# Fitting a minibinder to an AsnC/Lrp ligand-binding domain

The target is a protein containing the ligand-binding domain of the AsnC/Lrp transcription regulators. Its site comprises a strand edge, the adjoining sheet face and a neighbouring helix. Nothing here is measured in a lab: structures and outcomes alike are computed.

Target sequence: MSLVYVLLNTEPSQMESVLNATKEIEGVEEAYMVYGIYDICVKIKTEFPQNLKGIVQKIRSLENVLYTLTLIVVEQPEIQENVKALNY

Starting minibinder, 91 residues: SEEEELEAAKEILIKEYHPVFAEELQAAKTIEELKERAKELKGVKPVPVGGPGKGALNKDSEYYISEEEYERRYKEGMENFDRALKEALSQ

Structure prediction before any mutation:
Amino acid sequence: MSLVYVLLNTEPSQMESVLNATKEIEGVEEAYMVYGIYDICVKIKTEFPQNLKGIVQKIRSLENVLYTLTLIVVEQPEIQENVKALNY
Amino acid sequence: SEEEELEAAKEILIKEYHPVFAEELQAAKTIEELKERAKELKGVKPVPVGGPGKGALNKDSEYYISEEEYERRYKEGMENFDRALKEALSQ
Repeated sequence: MSLVYVLLNTEPSQMESVLNATKEIEGVEEAYMVYGIYDICVKIKTEFPQNLKGIVQKIRSLENVLYTLTLIVVEQPEIQENVKALNY
Repeated sequence: SEEEELEAAKEILIKEYHPVFAEELQAAKTIEELKERAKELKGVKPVPVGGPGKGALNKDSEYYISEEEYERRYKEGMENFDRALKEALSQ
């Protein structure tokens, strides 16, 4: 199971429309409006990692999506066994 | 109250995760939902890949770029995505 988050900015008047459009894309598990620098967070989960690129491309091709930041999740050990600071 | 417990748990857990996930944790409406989201995100190290969306072609947009620049950045972004995905899968 592969996990990707896409943070995106939209045309301000089109935020709800973009939110609904992302939810219609196969592979999108959930999408929600967020507070901060980005407008929407899209959570993508799939058993077929080769499909992730196409899903991200569909999001970037939506008419009112201005910018995306895609976060590809890398599996990690339990935090108590791996106490490295995760400063990003 | 249950709502007060949920907000307290959110405040504690958000500090233990990468800041980009704070809003996903804030979106939880129950303590059980919060725990499930936190479990999926525990120890996550994201590999970021950014790039413009198609809306950046709108010349009234704050993000405006030419179609030529959009295509260049789009291609570069997808190449970076392929590289980042391959790295993530190979661990």

Each candidate is made from the parent, the best design so far, and compared with it. Changes are always in the binder.

## The binder's loops and helices

The first candidate, G43W+G53I, puts bulky side chains on two loop glycines. Their contacts are unknown, since the starting design cannot be placed reliably on the target. The pair lowers predicted affinity. Placement stays uncertain, so no contact explains the loss.

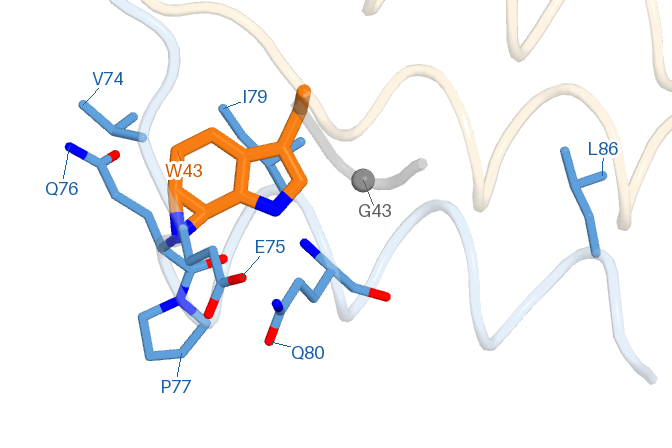
G43W near target V74, E75, Q76 and P77, with the old side chain gray, the new one orange and target residues blue. Throughout, dashed lines are the polar contacts of just the one model drawn; only those that persist from model to model count as bonds in the text.

V20I+Q91R enlarges a helix 2 side chain and adds a charge at the C-terminus. According to the prediction, the binder is about as good at holding the target as before. There is still no trustworthy interface to interpret.

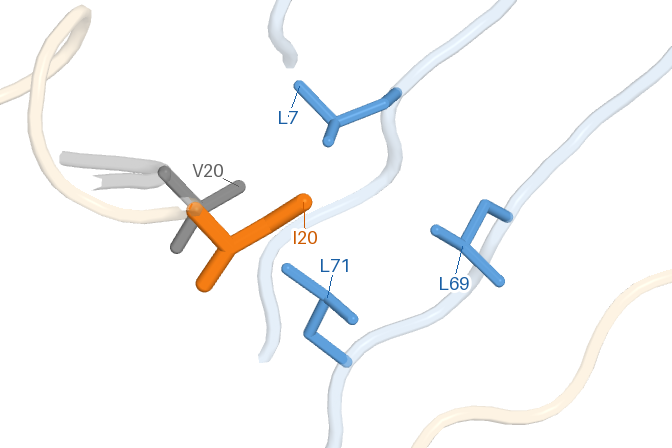
V20I with target L7, L69 and L71.

G53I+M78H combines the loop isoleucine with a histidine in helix 4. Modelled binding is reduced, and docking remains unresolved. Both losses so far share G53I, which casts suspicion on it without isolating it.

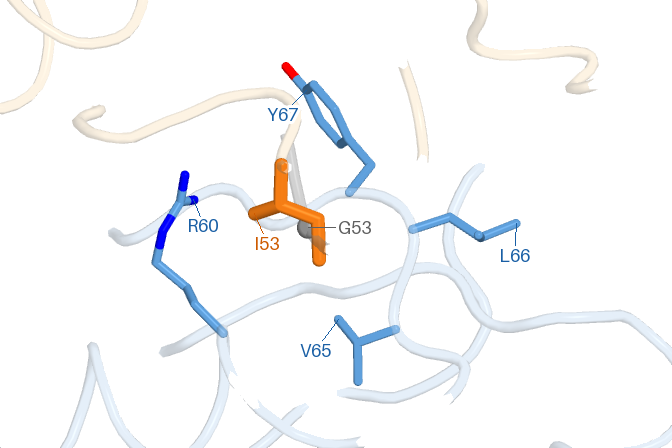
G53I with target R60, V65, L66 and Y67.

L41S+L85R makes two leucine positions polar, in helices 3 and 4. This mutant is expected to bind less avidly than the parent. Losing hydrophobic packing could be responsible, but there are no reliable contacts to check.

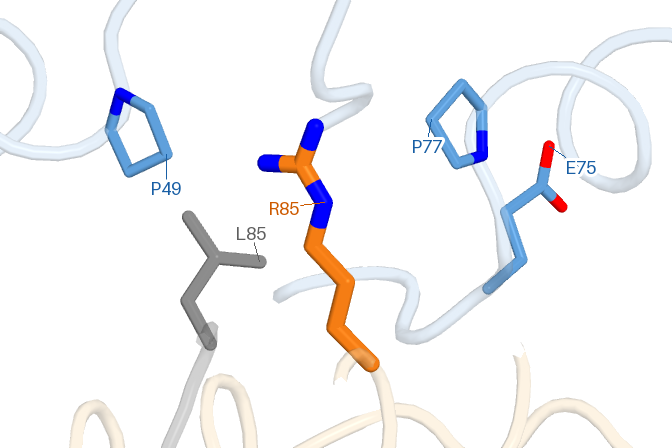
L85R near target P49, E75 and P77, with the old binder laid onto the new pose.

E23F+G77Q replaces a helix 2 glutamate and a helix 4 glycine, neither with known partners. Against the parent, it ranks higher for predicted binding, and both changes are carried forward. The binder now has a defined position. Its F23 lies against target Y5, L7, Y32, V34, C41 and L71, while its Q77 hydrogen-bonds to target R60 and T68. An aromatic ring plausibly suits that hydrophobic patch better than a carboxylate, though the two contributions cannot be separated.

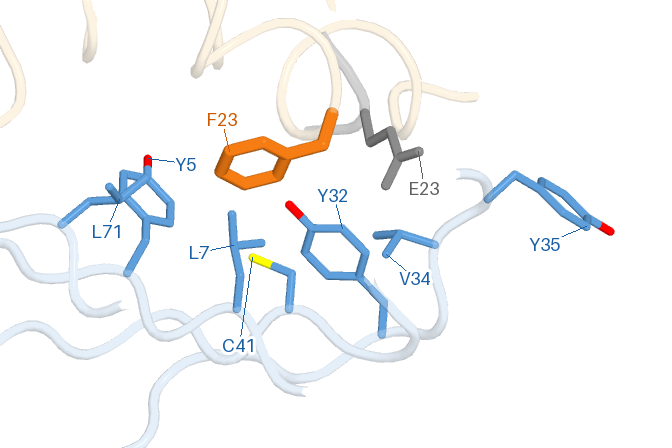
E23F among target Y5, L7, Y32, V34, C41 and L71.

## The paired strands

Binder strand 1 runs along the target's strand edge. G43D+V49Q changes a glycine just before it and a valine within it, which make backbone hydrogen bonds to target Q76 and T70, respectively. The variant probably binds worse, by the prediction. Both bonds survive, but binder Q77 loses its bond to target T68, and binder K54 leaves target E63. The cost may therefore be indirect.

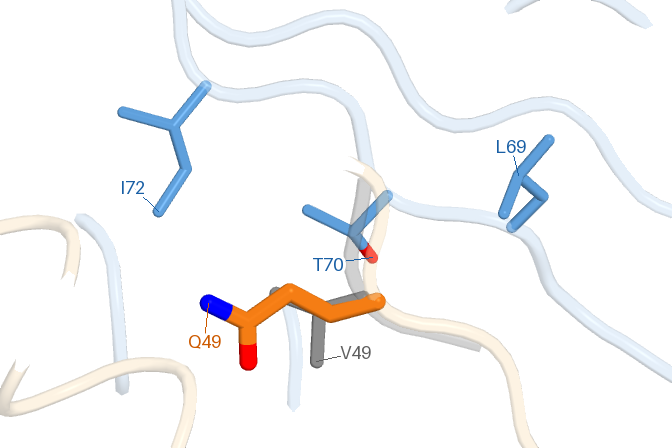
V49Q with target L69, T70 and I72.

K45E+S61A alters a strand lysine whose backbone pairs with target V74, and a loop serine that grazes target E11 and L66. Computed affinity falls. Binder A61 sits much as the serine does, but E45 has no lasting contact, and binder Y63 loses target N9. Loosened strand pairing may contribute, without the charge itself necessarily being at fault.

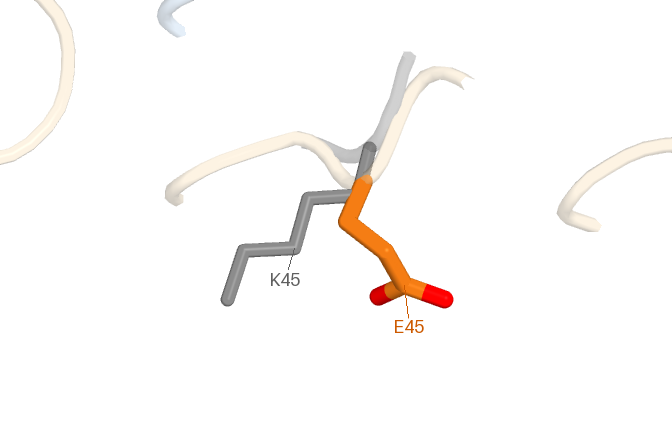
K45E with the old binder laid onto the new pose and no target residue close enough to draw.

V44K+P48Q changes two strand residues: the valine rests against target V73 and E75, and the proline only brushes target L69, T70 and L71. The prediction makes this binder better at holding the target, and it becomes the parent. Binder K44 keeps the valine's partners, Q48 settles against target L71, and binder K45 and V47 now pack against target V74. Removing proline may regularize the strand, and lysine complements the nearby glutamate, so either could help.

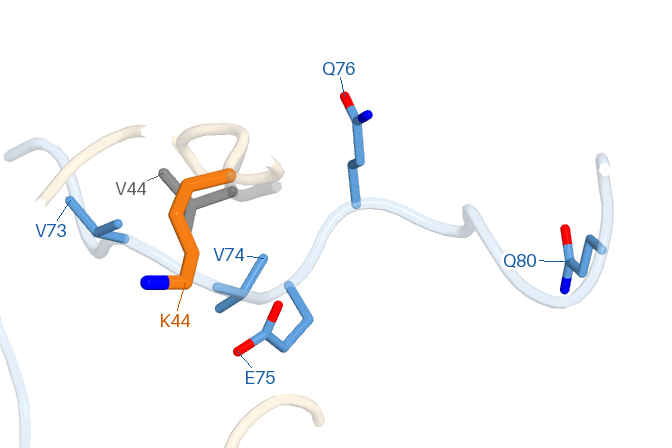
V44K with target V73, V74, E75 and Q76.

## The strand and its flanking contacts

V49W+Y63G enlarges the valine paired with target T70 and removes a loop tyrosine that hydrogen-bonds to target N9 and lies against L66 and Y67. Predicted binding is greatly reduced. Binder W49 reaches target L52, K53 and I72, but G63 holds nothing steadily, and the binder shifts, breaking the bond from its E24 to target Y32. The new packing apparently cannot pay for the lost tyrosine contacts and the displacement.

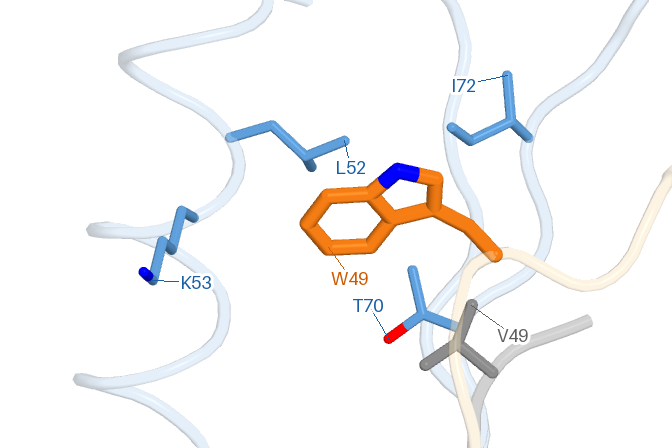
V49W with target L52, K53, T70 and I72.

V49L+Q77M changes the same valine and the glutamine bonded to target R60 and T68. The mutant is expected to bind far less avidly than the parent. Binder L49 keeps its backbone bond, but M77 moves to target I72. The whole binder shifts, and its E40 loses a salt bridge to target K43. Methionine cannot replace the amide's hydrogen bonds, which may help position helix 4.

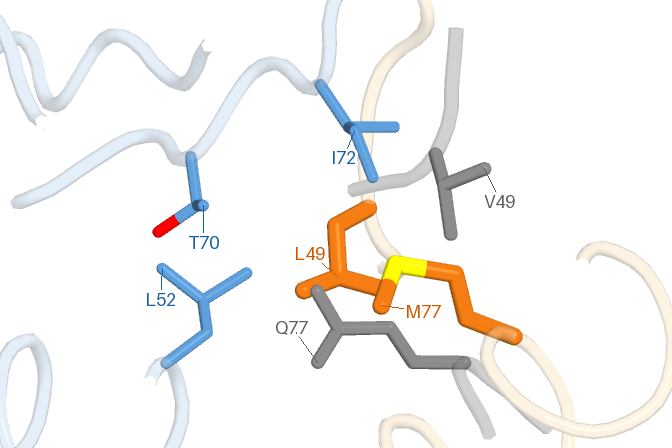
Q77M and V49L near target L52, T70 and I72, with the old binder laid onto the new pose.

P46N+Y63L replaces a strand proline touching target L71, along with the tyrosine on target N9, L66 and Y67. It ranks below the parent for predicted binding. Binder N46 still touches target L71, whereas binder L63 retains only target L66. The likeliest reading is that this position benefits from both a ring and a hydroxyl.

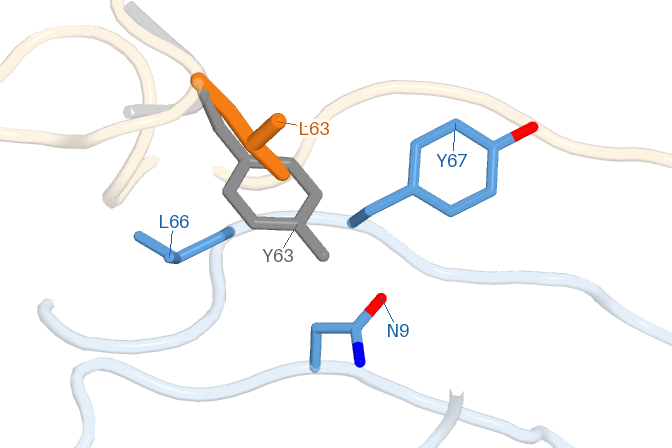
Y63L with target N9, L66 and Y67.

F21H+F23Y makes two helix 2 rings more polar. In the parent, F21 contacts target V73, and F23 contacts target Y5, L7, C41 and L71. The prediction is that this variant probably binds much worse. Binder H21 hardly reaches its partner, and Y23 lies against target L7, V34 and Y38 instead. Polar groups seem poorly accommodated on this greasy surface, though either change could dominate.

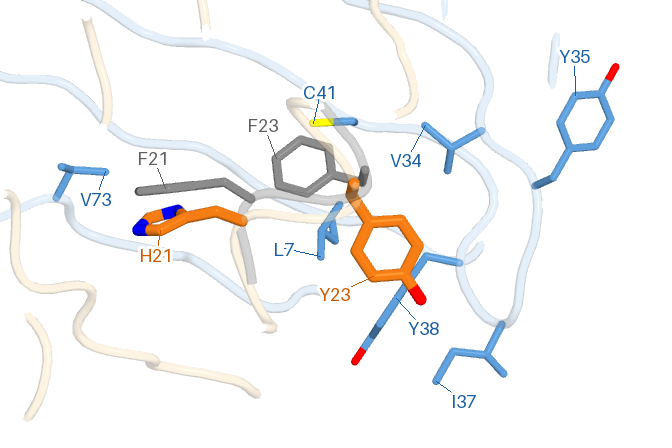
F23Y and F21H with target L7, V34, Y38, C41 and V73.

K44V+Q77G restores two starting residues, removing the lysine beside target V73 and E75 and the glutamine bonded to target R60 and T68. This lowers predicted affinity. Binder V44 touches only target V73, binder G77 scarcely meets target R60, and the backbone bonds to target V74 and Q76 disappear. A frayed strand end and weaker helix contact could both matter.

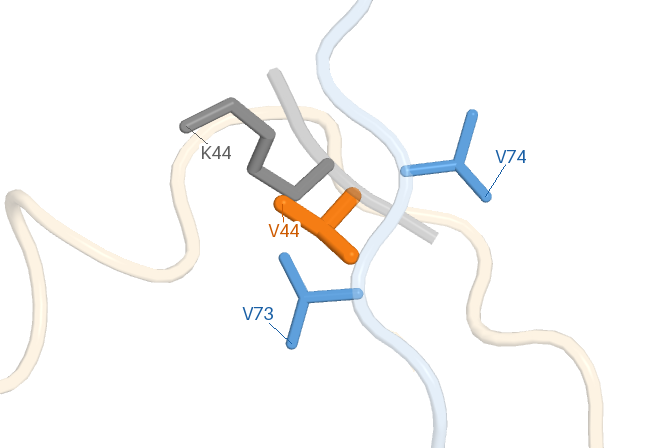
K44V near target V73 and V74, with the old binder laid onto the new pose.

## The strand's ends and helix 4

K45Q+G53D changes the lysine lying against target V74 and Q76 and the glycine whose backbone bonds to target L66. By the prediction, the binder becomes far worse at holding the target. Its Q45 preserves the backbone bond to target V74, but D53 turns to target R60 and T68, and the links from binder E24 to target Y32 and binder E40 to target K43 break. With the G53I candidates, this suggests that the loop needs glycine's small size or flexibility.

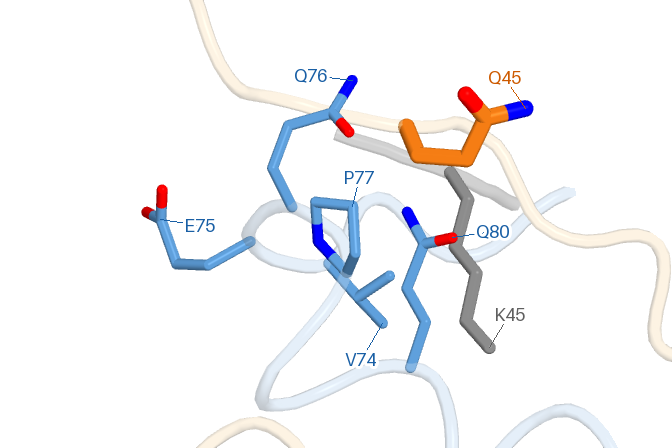
K45Q with target V74, E75, Q76 and P77.

K45D+Q77E puts acids in place of that lysine and the glutamine bonded to target R60 and T68. Modelled binding is essentially unaltered, so the parent stays. Binder D45 keeps the backbone pairing, and E77 forms a salt bridge with target R60, plausibly compensating for the lost hydrogen bonds. An acid at binder position 45 can thus be tolerated, at least in this combination.

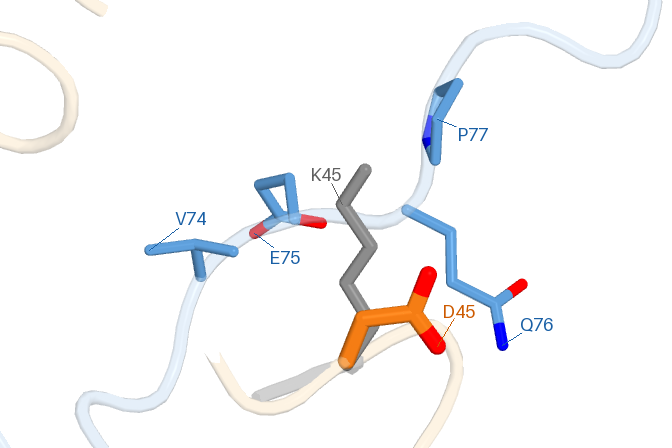
K45D with target V74, E75, Q76 and P77.

K45V+L89Q changes the lysine again, plus a helix 4 leucine touching target P49. This mutant is expected to bind about as the parent does, and is not kept. Binder V45 still pairs with target V74, and binder Q89 still meets target P49. Position 45 appears to contribute mainly through its backbone.

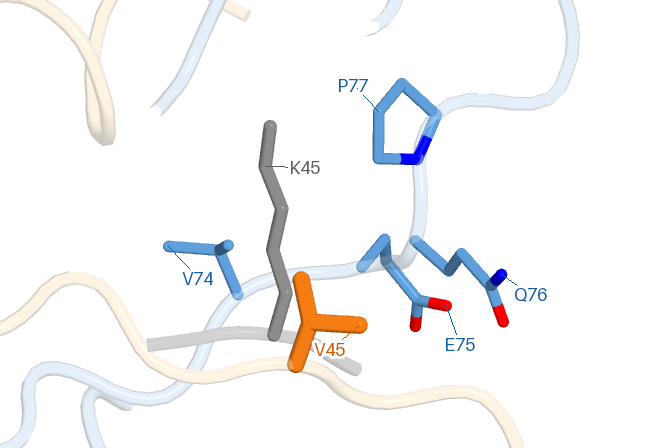
K45V with target V74, E75, Q76 and P77.

G50D+Y74D replaces a strand glycine that skims target Y67, T68 and L69, and a helix 4 tyrosine that bonds to target Q57 and leans on R60. It ranks above the parent for predicted binding, and both changes are kept. Binder D50 hydrogen-bonds to target Y67 and packs against it and L69, while binder D74 forms a salt bridge with target R60. Binder P52 also gains contact with target Y67. Each acid finds a suitable partner, so either may account for the gain.

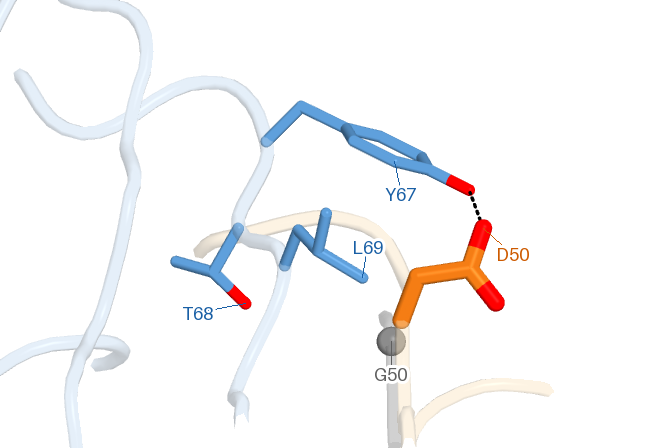
G50D with target Y67, T68 and L69.

## The whole interface

The best design carries E23F+V44K+P48Q+G50D+Y74D+G77Q. It is predicted to bind far better than the start, with a confidently modelled interface.

Final sequence: SEEEELEAAKEILIKEYHPVFAFELQAAKTIEELKERAKELKGKKPVQVDGPGKGALNKDSEYYISEEEYERRDKEQMENFDRALKEALSQ

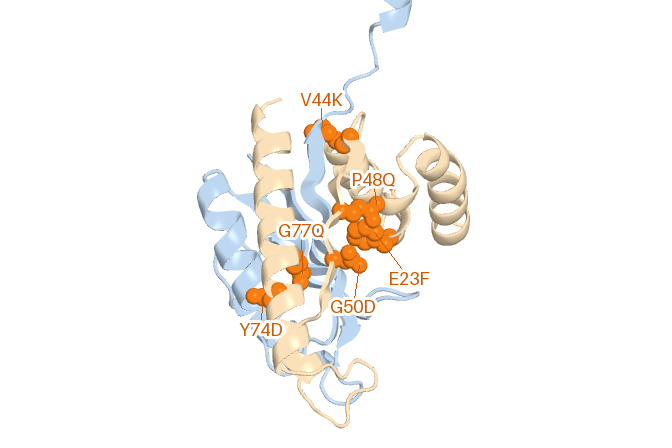
The final complex, with the target pale blue, the binder pale orange and side chains that differ from the start as orange spheres.

The predictions favor a binder strand whose backbone pairs with target T68, T70, I72 and V74, supported on both sides. Along that strand they favor lysine at binder position 44, which ends up salt-bridged to target E75, glutamine at 48, the strand-friendly valine at 49 and aspartate at 50. Binder position 45 seems permissive while its backbone bond holds.

On the sheet side, they favor phenylalanines at binder positions 21 and 23 for the hydrophobic surface, and tyrosine at 63 to reach target N9, L66 and Y67. On the helix side, they favor polar partners for target R60: an acid at binder position 74 and an amide or acid at 77. Binder F81 also packs against target L52, V56 and I72, though no candidate tests it.

Because the changes come in pairs, these individual preferences remain inferences. With that caution, the predictions argue against replacing binder G53, enlarging V49, trimming Y63, making the helix 2 rings more polar, or leaving position 77 without a polar side chain.